User: The target is a PqqD family protein from Micrococcus: MTSAELWTVSPTCAWVEIPQDNDVVVMSFADHQPLTLSPVGALIWSVLVEDRTSDESMLDPPLTPLSTGQIITEVAARVCEQPETVSDGVTAFLEQLERAGILSRSAPE

The starting nanobody, numbered sequentially rather than by an antibody scheme, is: QVQLQESGGGLVQPGGSLRLSCAASGTRSVNYDGGWYRQAPGKERELVASIDFFGKKNYAESVEGRFTISRDNVKNTLYLQMNSLKPEDTAMYYCRDEYRGSWGQGTQVTVSS

Predicted starting complex, target first:
Amino acid sequence: MTSAELWTVSPTCAWVEIPQDNDVVVMSFADHQPLTLSPVGALIWSVLVEDRTSDESMLDPPLTPLSTGQIITEVAARVCEQPETVSDGVTAFLEQLERAGILSRSAPE
Amino acid sequence: QVQLQESGGGLVQPGGSLRLSCAASGTRSVNYDGGWYRQAPGKERELVASIDFFGKKNYAESVEGRFTISRDNVKNTLYLQMNSLKPEDTAMYYCRDEYRGSWGQGTQVTVSS
Repeated sequence: MTSAELWTVSPTCAWVEIPQDNDVVVMSFADHQPLTLSPVGALIWSVLVEDRTSDESMLDPPLTPLSTGQIITEVAARVCEQPETVSDGVTAFLEQLERAGILSRSAPE
Repeated sequence: QVQLQESGGGLVQPGGSLRLSCAASGTRSVNYDGGWYRQAPGKERELVASIDFFGKKNYAESVEGRFTISRDNVKNTLYLQMNSLKPEDTAMYYCRDEYRGSWGQGTQVTVSS
């Protein structure tokens, strides 16, 4: 039985939301080329970076690492689909961002 | 600016198979909604198959059960496997990046004895 992996946003990346297009542009400091996320990719990104501390005025709240299953469940809910419908696409997206150095995964403690 | 390059078309006998490929270049995006369209002479371009961000597939009734769309997220390549080809499948086949609205140049598929 393998431990569930947790996905972590790299501390060396930055992003900006483009509200008019519902796009997100992400860049890792280690990689000088920005990556544009389509609206569905941006939705998944919002799950990854959502502030899960209460509605406080904390300037730099820590991002909560999430398991693949947690991300799939939340994305499925937001797009009104079953988890199995979105599972492969969400997983492929996370792996693409890992290859780009934007995400990393580790075993839970 | 996305550039799409189709390949894999050709001449094939009825009942034969072909596999079309659509390679994307000039983009650094993750998986996307993609589609295969076709246009026969004198007819309008029609959707043949589509695959969305999550991998949900849709097919035109005329090709369902014979054609399969797929995507390789590592290579950013969209495929169309065409089996049991019929003369009425003869057309120029185009891939499309549905997010950016980009089209490839097309690849000719000709089904005849």

All structures and effects here come from computed predictions of the interface, not from measurements.

The first round is p.Arg28Ile/p.Ser29Phe/p.Asn31Asp, in the binder's CDR1. Arg28 forms a salt bridge with target Asp31 and hydrogen-bonds to Gln33's backbone, Ser29 grazes target Leu35 and Thr36, and Asn31's backbone bonds to target Gln96. Is predicted binding weaker?

Expert: Yes, weaker, and no reliable pose emerges. Losing the salt bridge while adding negative charge may suit this acidic target poorly, but the mutations cannot be separated.

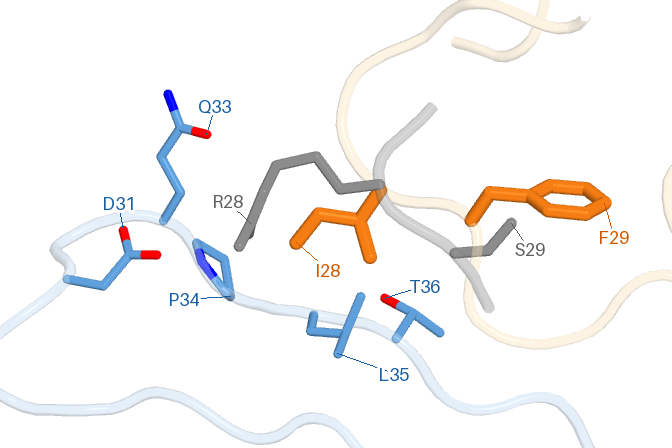
Mutations p.Arg28Ile/p.Ser29Phe are overlaid on the parent pose, old side chains gray and new orange, with target Asp31, Gln33 and Leu35 in blue. The close-ups each come from a single predicted structure, whose polar contacts are dashed; the text goes by what most predictions agree on, which may be fewer bonds.

User: Binder Val30 rests against target Leu35, Phe93 and Gln96. Is p.Val30Ile predicted to bind more strongly?

Expert: No, it is predicted to bind more weakly, with uncertain placement. Isoleucine is similarly hydrophobic but larger, so space here may be tight.

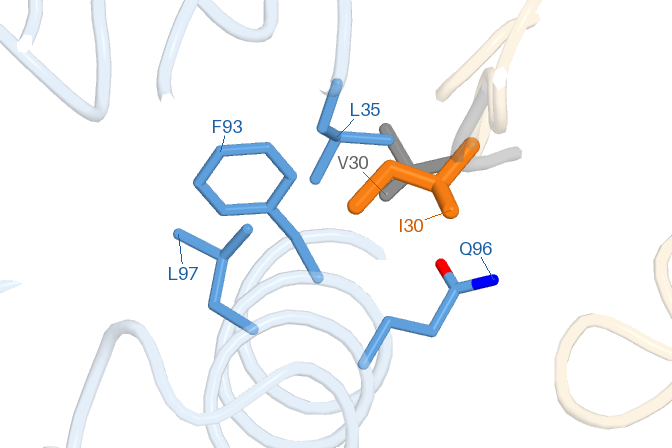
Mutation p.Val30Ile appears beside target Leu35, Phe93 and Gln96.

User: Classify p.Ser29Thr, where serine skims target Leu35 and Thr36, as enhancing, reducing or neutral for predicted affinity.

Expert: Neutral in the prediction, so the parent sequence stays. Threonine skims the same residues and binder Val30 gains contact with target Leu37, apparently adding little.

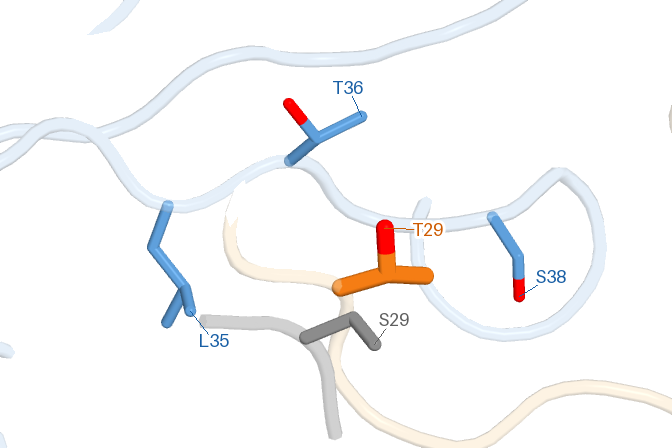
Mutation p.Ser29Thr appears beside target Leu35, Thr36 and Ser38.

User: Next is p.Phe53Ile/p.Tyr99Trp. In CDR2, Phe53 lies against target Val40, Gly41, Ile44 and Phe93; in CDR3, Tyr99 hydrogen-bonds to target Asp23 and touches Ser38 and Pro39. Does modelled binding weaken?

Expert: Yes, greatly, leaving no dependable pose. Isoleucine may underfill the hydrophobic patch, or tryptophan may fit poorly beside target Asp23.

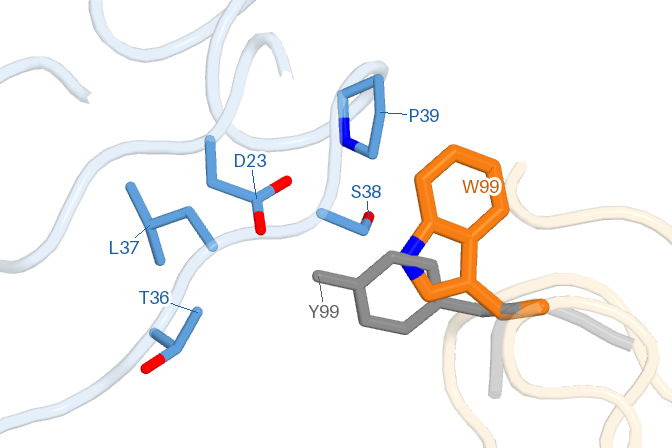
Mutation p.Tyr99Trp is overlaid on the parent pose near target Asp23, Ser38 and Pro39.

User: With p.Arg28Ile/p.Asn31Arg, the binder's partners for target Asp31 and Gln96 both change. Is stronger binding expected?

Expert: No, far weaker binding is expected, and the complex is uncertain. In this sequence, the new arginine apparently cannot make up for the one removed.

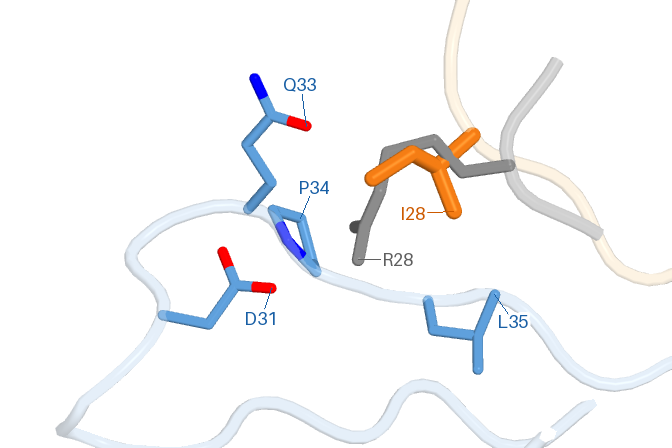
Mutation p.Arg28Ile is overlaid on the parent pose near target Asp31, Gln33 and Leu35.

User: How would you classify p.Ser29Gly/p.Val30Phe/p.Phe53Tyr? Binder Ser29 hardly reaches the target, while Val30 and Phe53 both meet target Phe93.

Expert: Strongly affinity-reducing, by prediction, with no trustworthy pose. Larger side chains could crowd target Phe93, and glycine could loosen the loop.

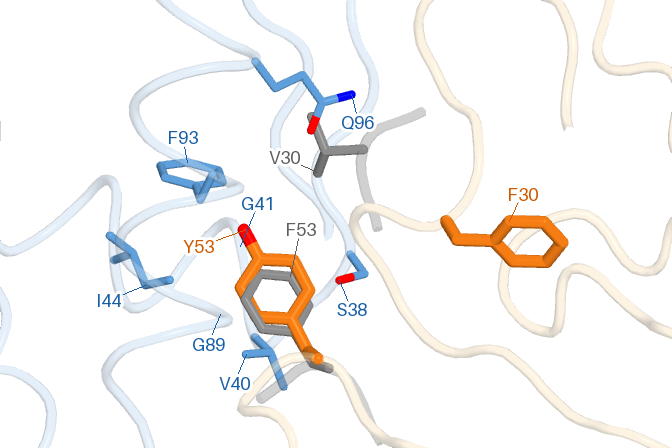
Mutations p.Val30Phe/p.Phe53Tyr appear among target Val40, Ile44, Phe93 and Gln96.

User: Consider p.Thr27Ile/p.Ser29Thr/p.Tyr99His. Binder Thr27 has no steady contact, Ser29 brushes target Thr36, and Tyr99 bonds to target Asp23. Does this make a weaker predicted binder?

Expert: Stronger, in fact, as modelled, and it becomes the parent sequence. Thr29 hydrogen-bonds to target Thr36's backbone, His99 retains target Asp23 and Pro39, and Ile27 still lacks a steady partner. Since p.Ser29Thr alone is neutral, the gain probably requires at least one of the other mutations.

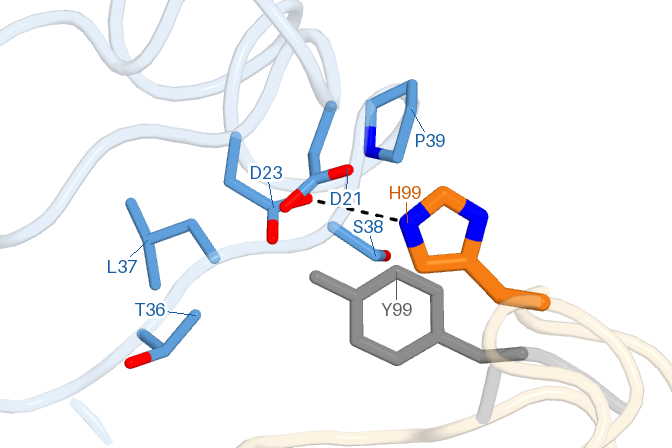
Mutation p.Tyr99His appears beside target Asp23, Ser38 and Pro39.

User: Binder Asn31 now hydrogen-bonds to the backbone of target Gly89. Is p.Asn31Arg predicted to bind more tightly?

Expert: No, predicted binding weakens. Arginine lies along target Phe93 and Gln96, which may not repay the lost hydrogen bond in this loop.

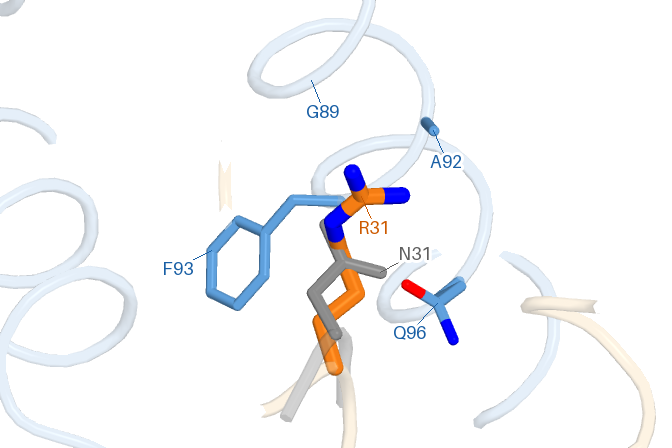
Mutation p.Asn31Arg appears beside target Gly89, Phe93 and Gln96.

User: Classify p.Phe54Leu, in CDR2, where phenylalanine touches target Val40, Val75, Val79 and Val86.

Expert: It reduces predicted affinity. Leucine keeps target Val40 and Val86 but loses Val75 and Val79, suggesting that the broad ring covers this hydrophobic patch better.

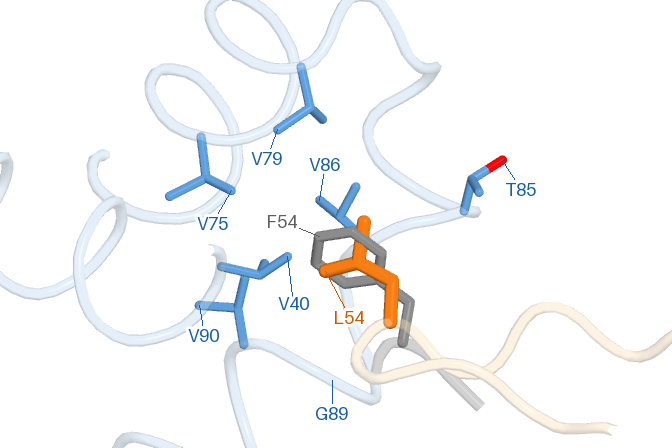
Mutation p.Phe54Leu appears among target Val40, Val75, Val79 and Val86.

User: Take p.Ile27Val/p.Arg28His/p.Thr29Ser. Binder Ile27 has no steady partner, Arg28 pairs with target Asp31, and Thr29 bonds to target Thr36. Is weaker binding expected?

Expert: Yes, much weaker in the prediction. His28 still contacts target Gln33, Leu35 and Thr36 but lacks the salt bridge, while Val27 and Ser29 only graze target Thr36. The polar contacts seem to be lost without compensation.

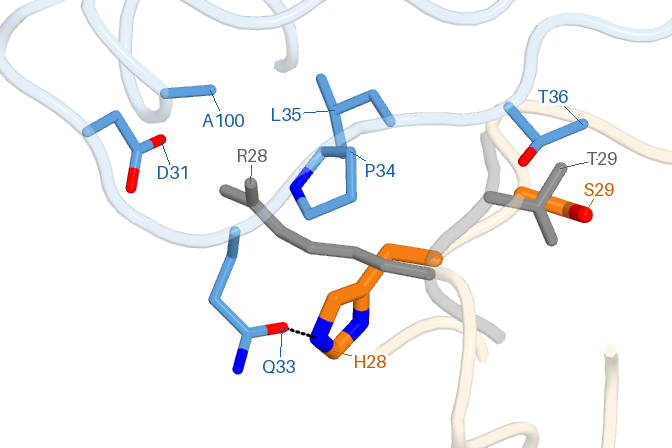
Mutations p.Arg28His/p.Thr29Ser appear beside target Asp31, Gln33 and Thr36.

User: Does p.Arg28Thr/p.Val30Ala strengthen computed binding? Arg28 engages target Asp31, Gln33, Leu35 and Thr36, and Val30 nestles among target Leu35, Phe93 and Gln96.

Expert: No, computed binding is weaker. Thr28 keeps only target Leu35, and Ala30 scarcely reaches target Gln96. These shorter side chains probably leave gaps.

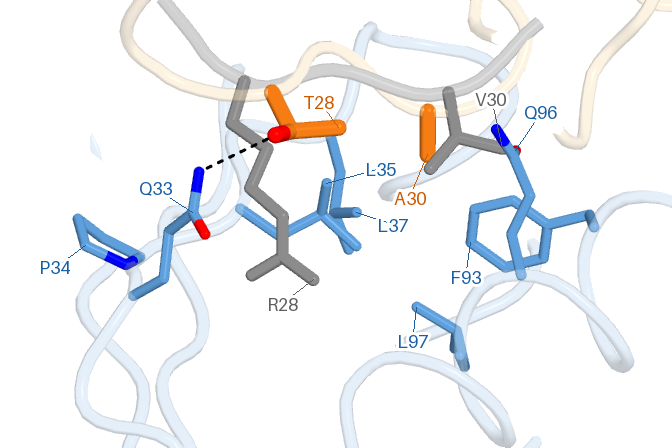
Mutations p.Arg28Thr/p.Val30Ala appear beside target Leu35, Phe93 and Gln96.

User: Which class fits p.Thr29Ser/p.Val30Phe/p.Phe53Thr? Binder Thr29 bonds to target Thr36, while Val30 and Phe53 share target Phe93.

Expert: Sharply affinity-reducing, as predicted, with no settled placement. Phenylalanine may overfill one hydrophobic site while threonine underfills another, though neither effect is isolated.

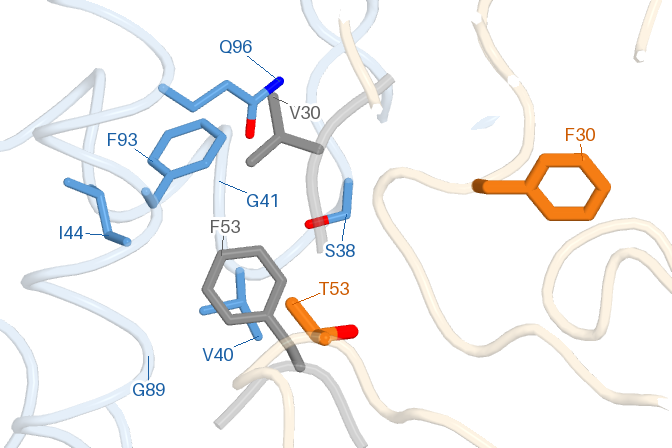
Mutations p.Val30Phe/p.Phe53Thr appear among target Val40, Ile44 and Phe93.

User: In p.Asn31Arg/p.Lys57Leu, the original asparagine bonds to target Gly89, and the CDR2 lysine has no lasting contact. Does predicted binding suffer?

Expert: Yes, severely, and the pose is unreliable. The arginine alone is already unfavorable in this parent sequence; the contacts do not explain the further drop.

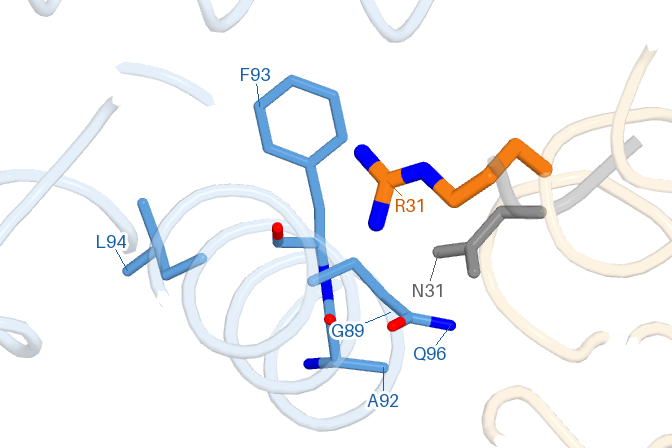
Mutation p.Asn31Arg is overlaid on the parent pose near target Gly89, Phe93 and Gln96.

User: Is p.Arg28Ile/p.Phe53Tyr/p.Phe54Ala expected to bind more strongly? Arg28 pairs with target Asp31, Phe53 meets target Ile44 and Phe93, and Phe54 covers the target's valine patch.

Expert: No, it is expected to bind far more weakly, without a credible pose. Removing one ring and adding a hydroxyl to its neighbor plausibly disrupts CDR2's hydrophobic packing.

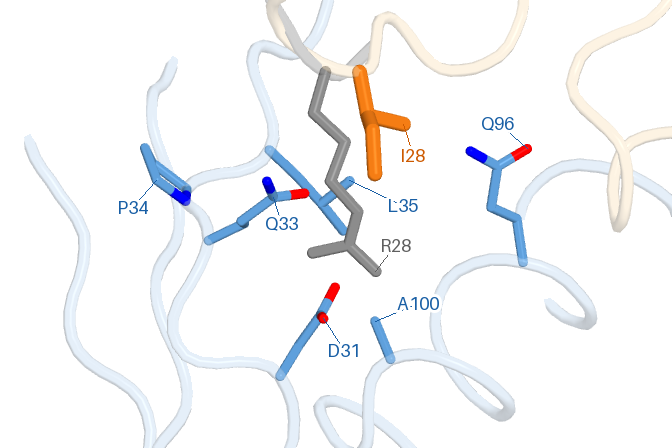
Mutation p.Arg28Ile appears beside target Asp31, Gln33 and Leu35.

User: Classify p.Arg28Ile/p.Asn31Arg on the current parent sequence, where Arg28 engages target Asp31, Gln33, Leu35 and Thr36, and Asn31 bonds to target Gly89.

Expert: Affinity-enhancing, by prediction, and both mutations join the parent sequence. Ile28 keeps only the backbone bond to target Thr36, while Arg31 rests on target Phe93 and bonds through its backbone to target Ser38. Binder Val30 gains a backbone bond with target Thr36, Ile27 reaches target Pro34, and Thr29 meets target Ser38. Meanwhile Thr29 and His99 lose their hydrogen bonds, and Phe54 leaves target Val75.

CDR1 seems to resettle along the target's strand, outweighing those losses. The same pair fares badly on the starting sequence, so its benefit depends on something in p.Thr27Ile/p.Ser29Thr/p.Tyr99His.

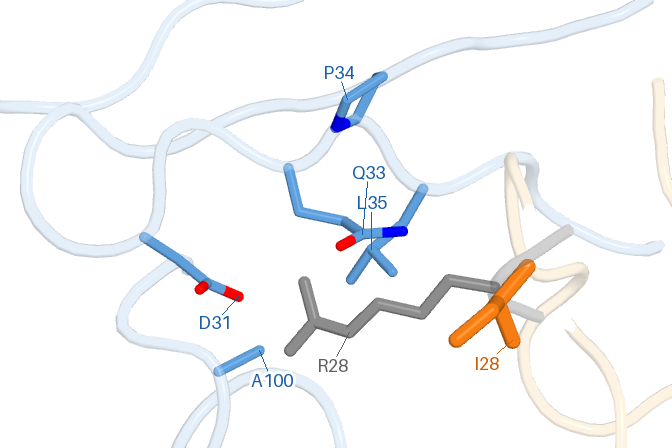
Mutation p.Arg28Ile appears beside target Asp31, Pro34 and Leu35.

User: Would p.Arg31Thr, replacing that partner of target Phe93 and Ser38, weaken modelled binding?

Expert: Yes, by a wide margin. Thr31 hydrogen-bonds to target Gln96 instead, and CDR1 loses packing against target Pro34, Ser38 and Leu97, although Ile28 gains target Leu35 and His99 regains target Asp23. Arginine probably supports this loop's new arrangement.

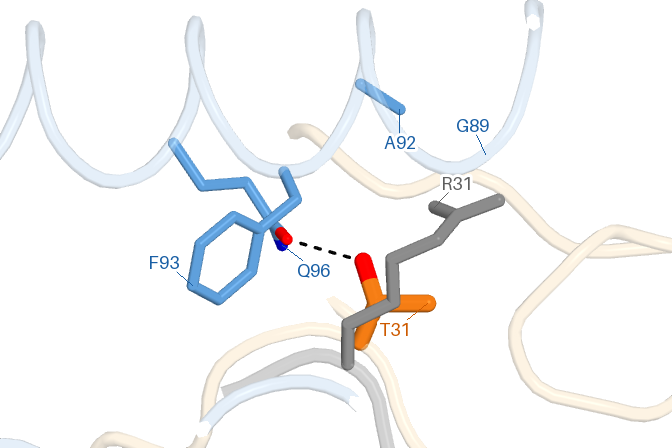
Mutation p.Arg31Thr appears beside target Gly89, Phe93 and Gln96.

User: In CDR3, Arg100 forms a salt bridge with target Asp23 and touches Thr36. Is p.Arg100Lys predicted to bind more strongly?

Expert: Yes, predicted binding strengthens, making this the parent sequence. Lys100 bridges both target Asp21 and Asp23, His99 hydrogen-bonds to target Asp23 and Ser38, and Ile28 meets target Leu35. CDR1 gives up contacts with target Ser38, and Phe53 with target Gly41. With charge unchanged, lysine's smaller tip may simply fit the acidic pair better.

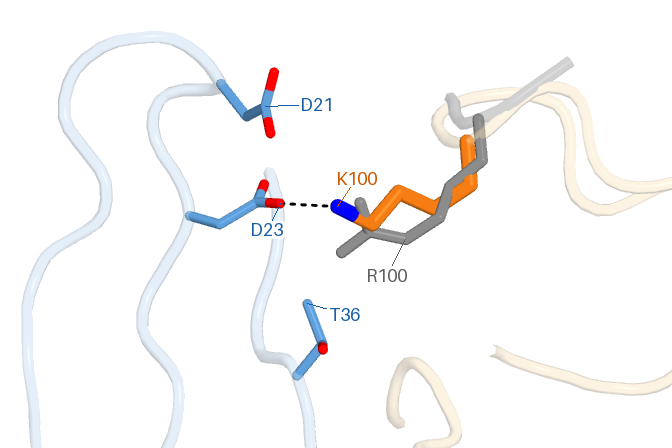
Mutation p.Arg100Lys appears beside target Asp21, Asp23 and Thr36.

User: Classify p.Gly26Pro/p.Phe54Leu/p.Lys100Ser. Gly26 brushes target Gln33 and Pro34, Phe54 touches target Val40 and Val86, and Lys100 holds the acidic pair.

Expert: Heavily affinity-reducing, as computed, with placement unresolved. Serine cannot form salt bridges, leucine is unfavorable in an earlier round, and proline may constrain CDR1; any could contribute.

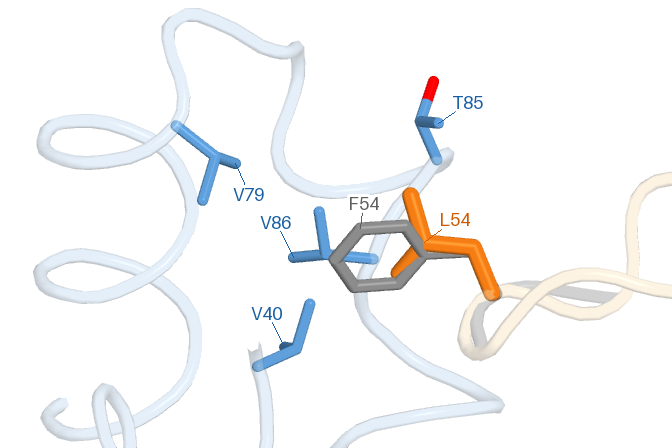
Mutation p.Phe54Leu is overlaid on the parent pose near target Val40, Val79 and Val86.

User: Does p.Ile27Val/p.Phe54Tyr give a weaker predicted binder? Ile27 now lies against target Pro34 and Leu35, and Phe54 against target Val40 and Val86.

Expert: Yes, far weaker in the prediction, with no reliable complex. Valine may shorten CDR1's reach, and tyrosine's hydroxyl may be costly to bury among the target's valines.

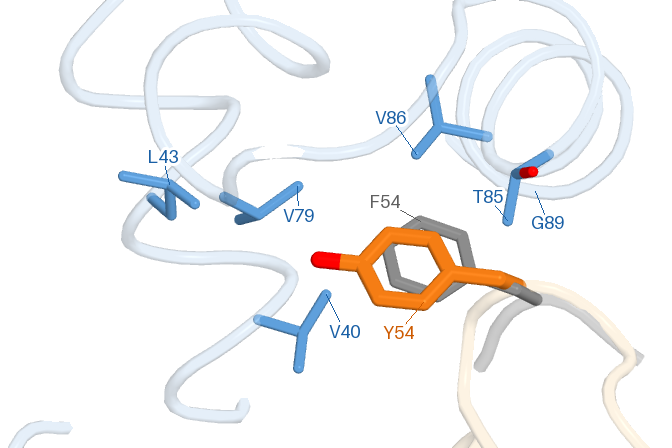
Mutation p.Phe54Tyr appears among target Val40, Val79 and Val86.

User: Which design is best overall?

Expert: The one carrying p.Thr27Ile/p.Arg28Ile/p.Ser29Thr/p.Asn31Arg/p.Tyr99His/p.Arg100Lys, which has a confidently modelled interface and is predicted to bind far better than the start.

Its sequence is: QVQLQESGGGLVQPGGSLRLSCAASGIITVRYDGGWYRQAPGKERELVASIDFFGKKNYAESVEGRFTISRDNVKNTLYLQMNSLKPEDTAMYYCRDEHKGSWGQGTQVTVSS

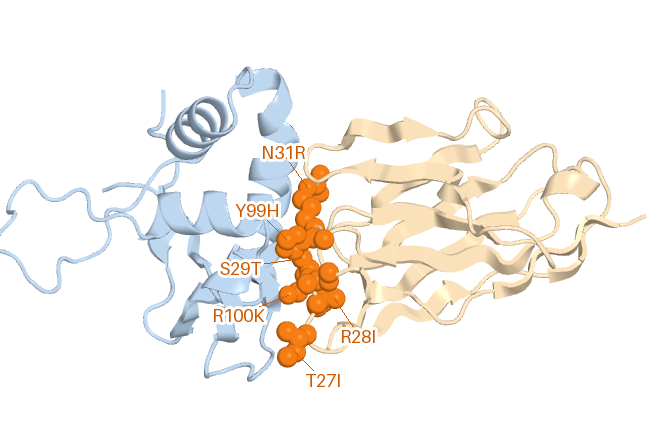
The whole final complex shows the target in pale blue and the binder in pale orange, with side chains that differ from the start as orange spheres.

User: What does this target want from a binder?

Expert: The predictions favor a closely fitted hydrophobic center: a compact valine at binder position 30 against target Leu35, Leu37 and Phe93, and phenylalanines at 53 and 54 over target Val40, Ile44, Val86 and Phe93. They disfavor resizing that valine, shrinking the rings or adding hydroxyls to them, although position 53 and the tyrosines are only tested alongside other mutations.

In CDR1, they favor backbone pairing with target Thr36, isoleucines at 27 and 28 beside target Leu35, and arginine at 31 against target Phe93. These are best treated as a set, since the same mutations can lower predicted affinity in another background.

In CDR3, they favor a hydrogen-bonding side chain such as histidine at 99 for target Asp23 and Ser38, and a positive charge at 100, preferably lysine, to reach both target Asp21 and Asp23.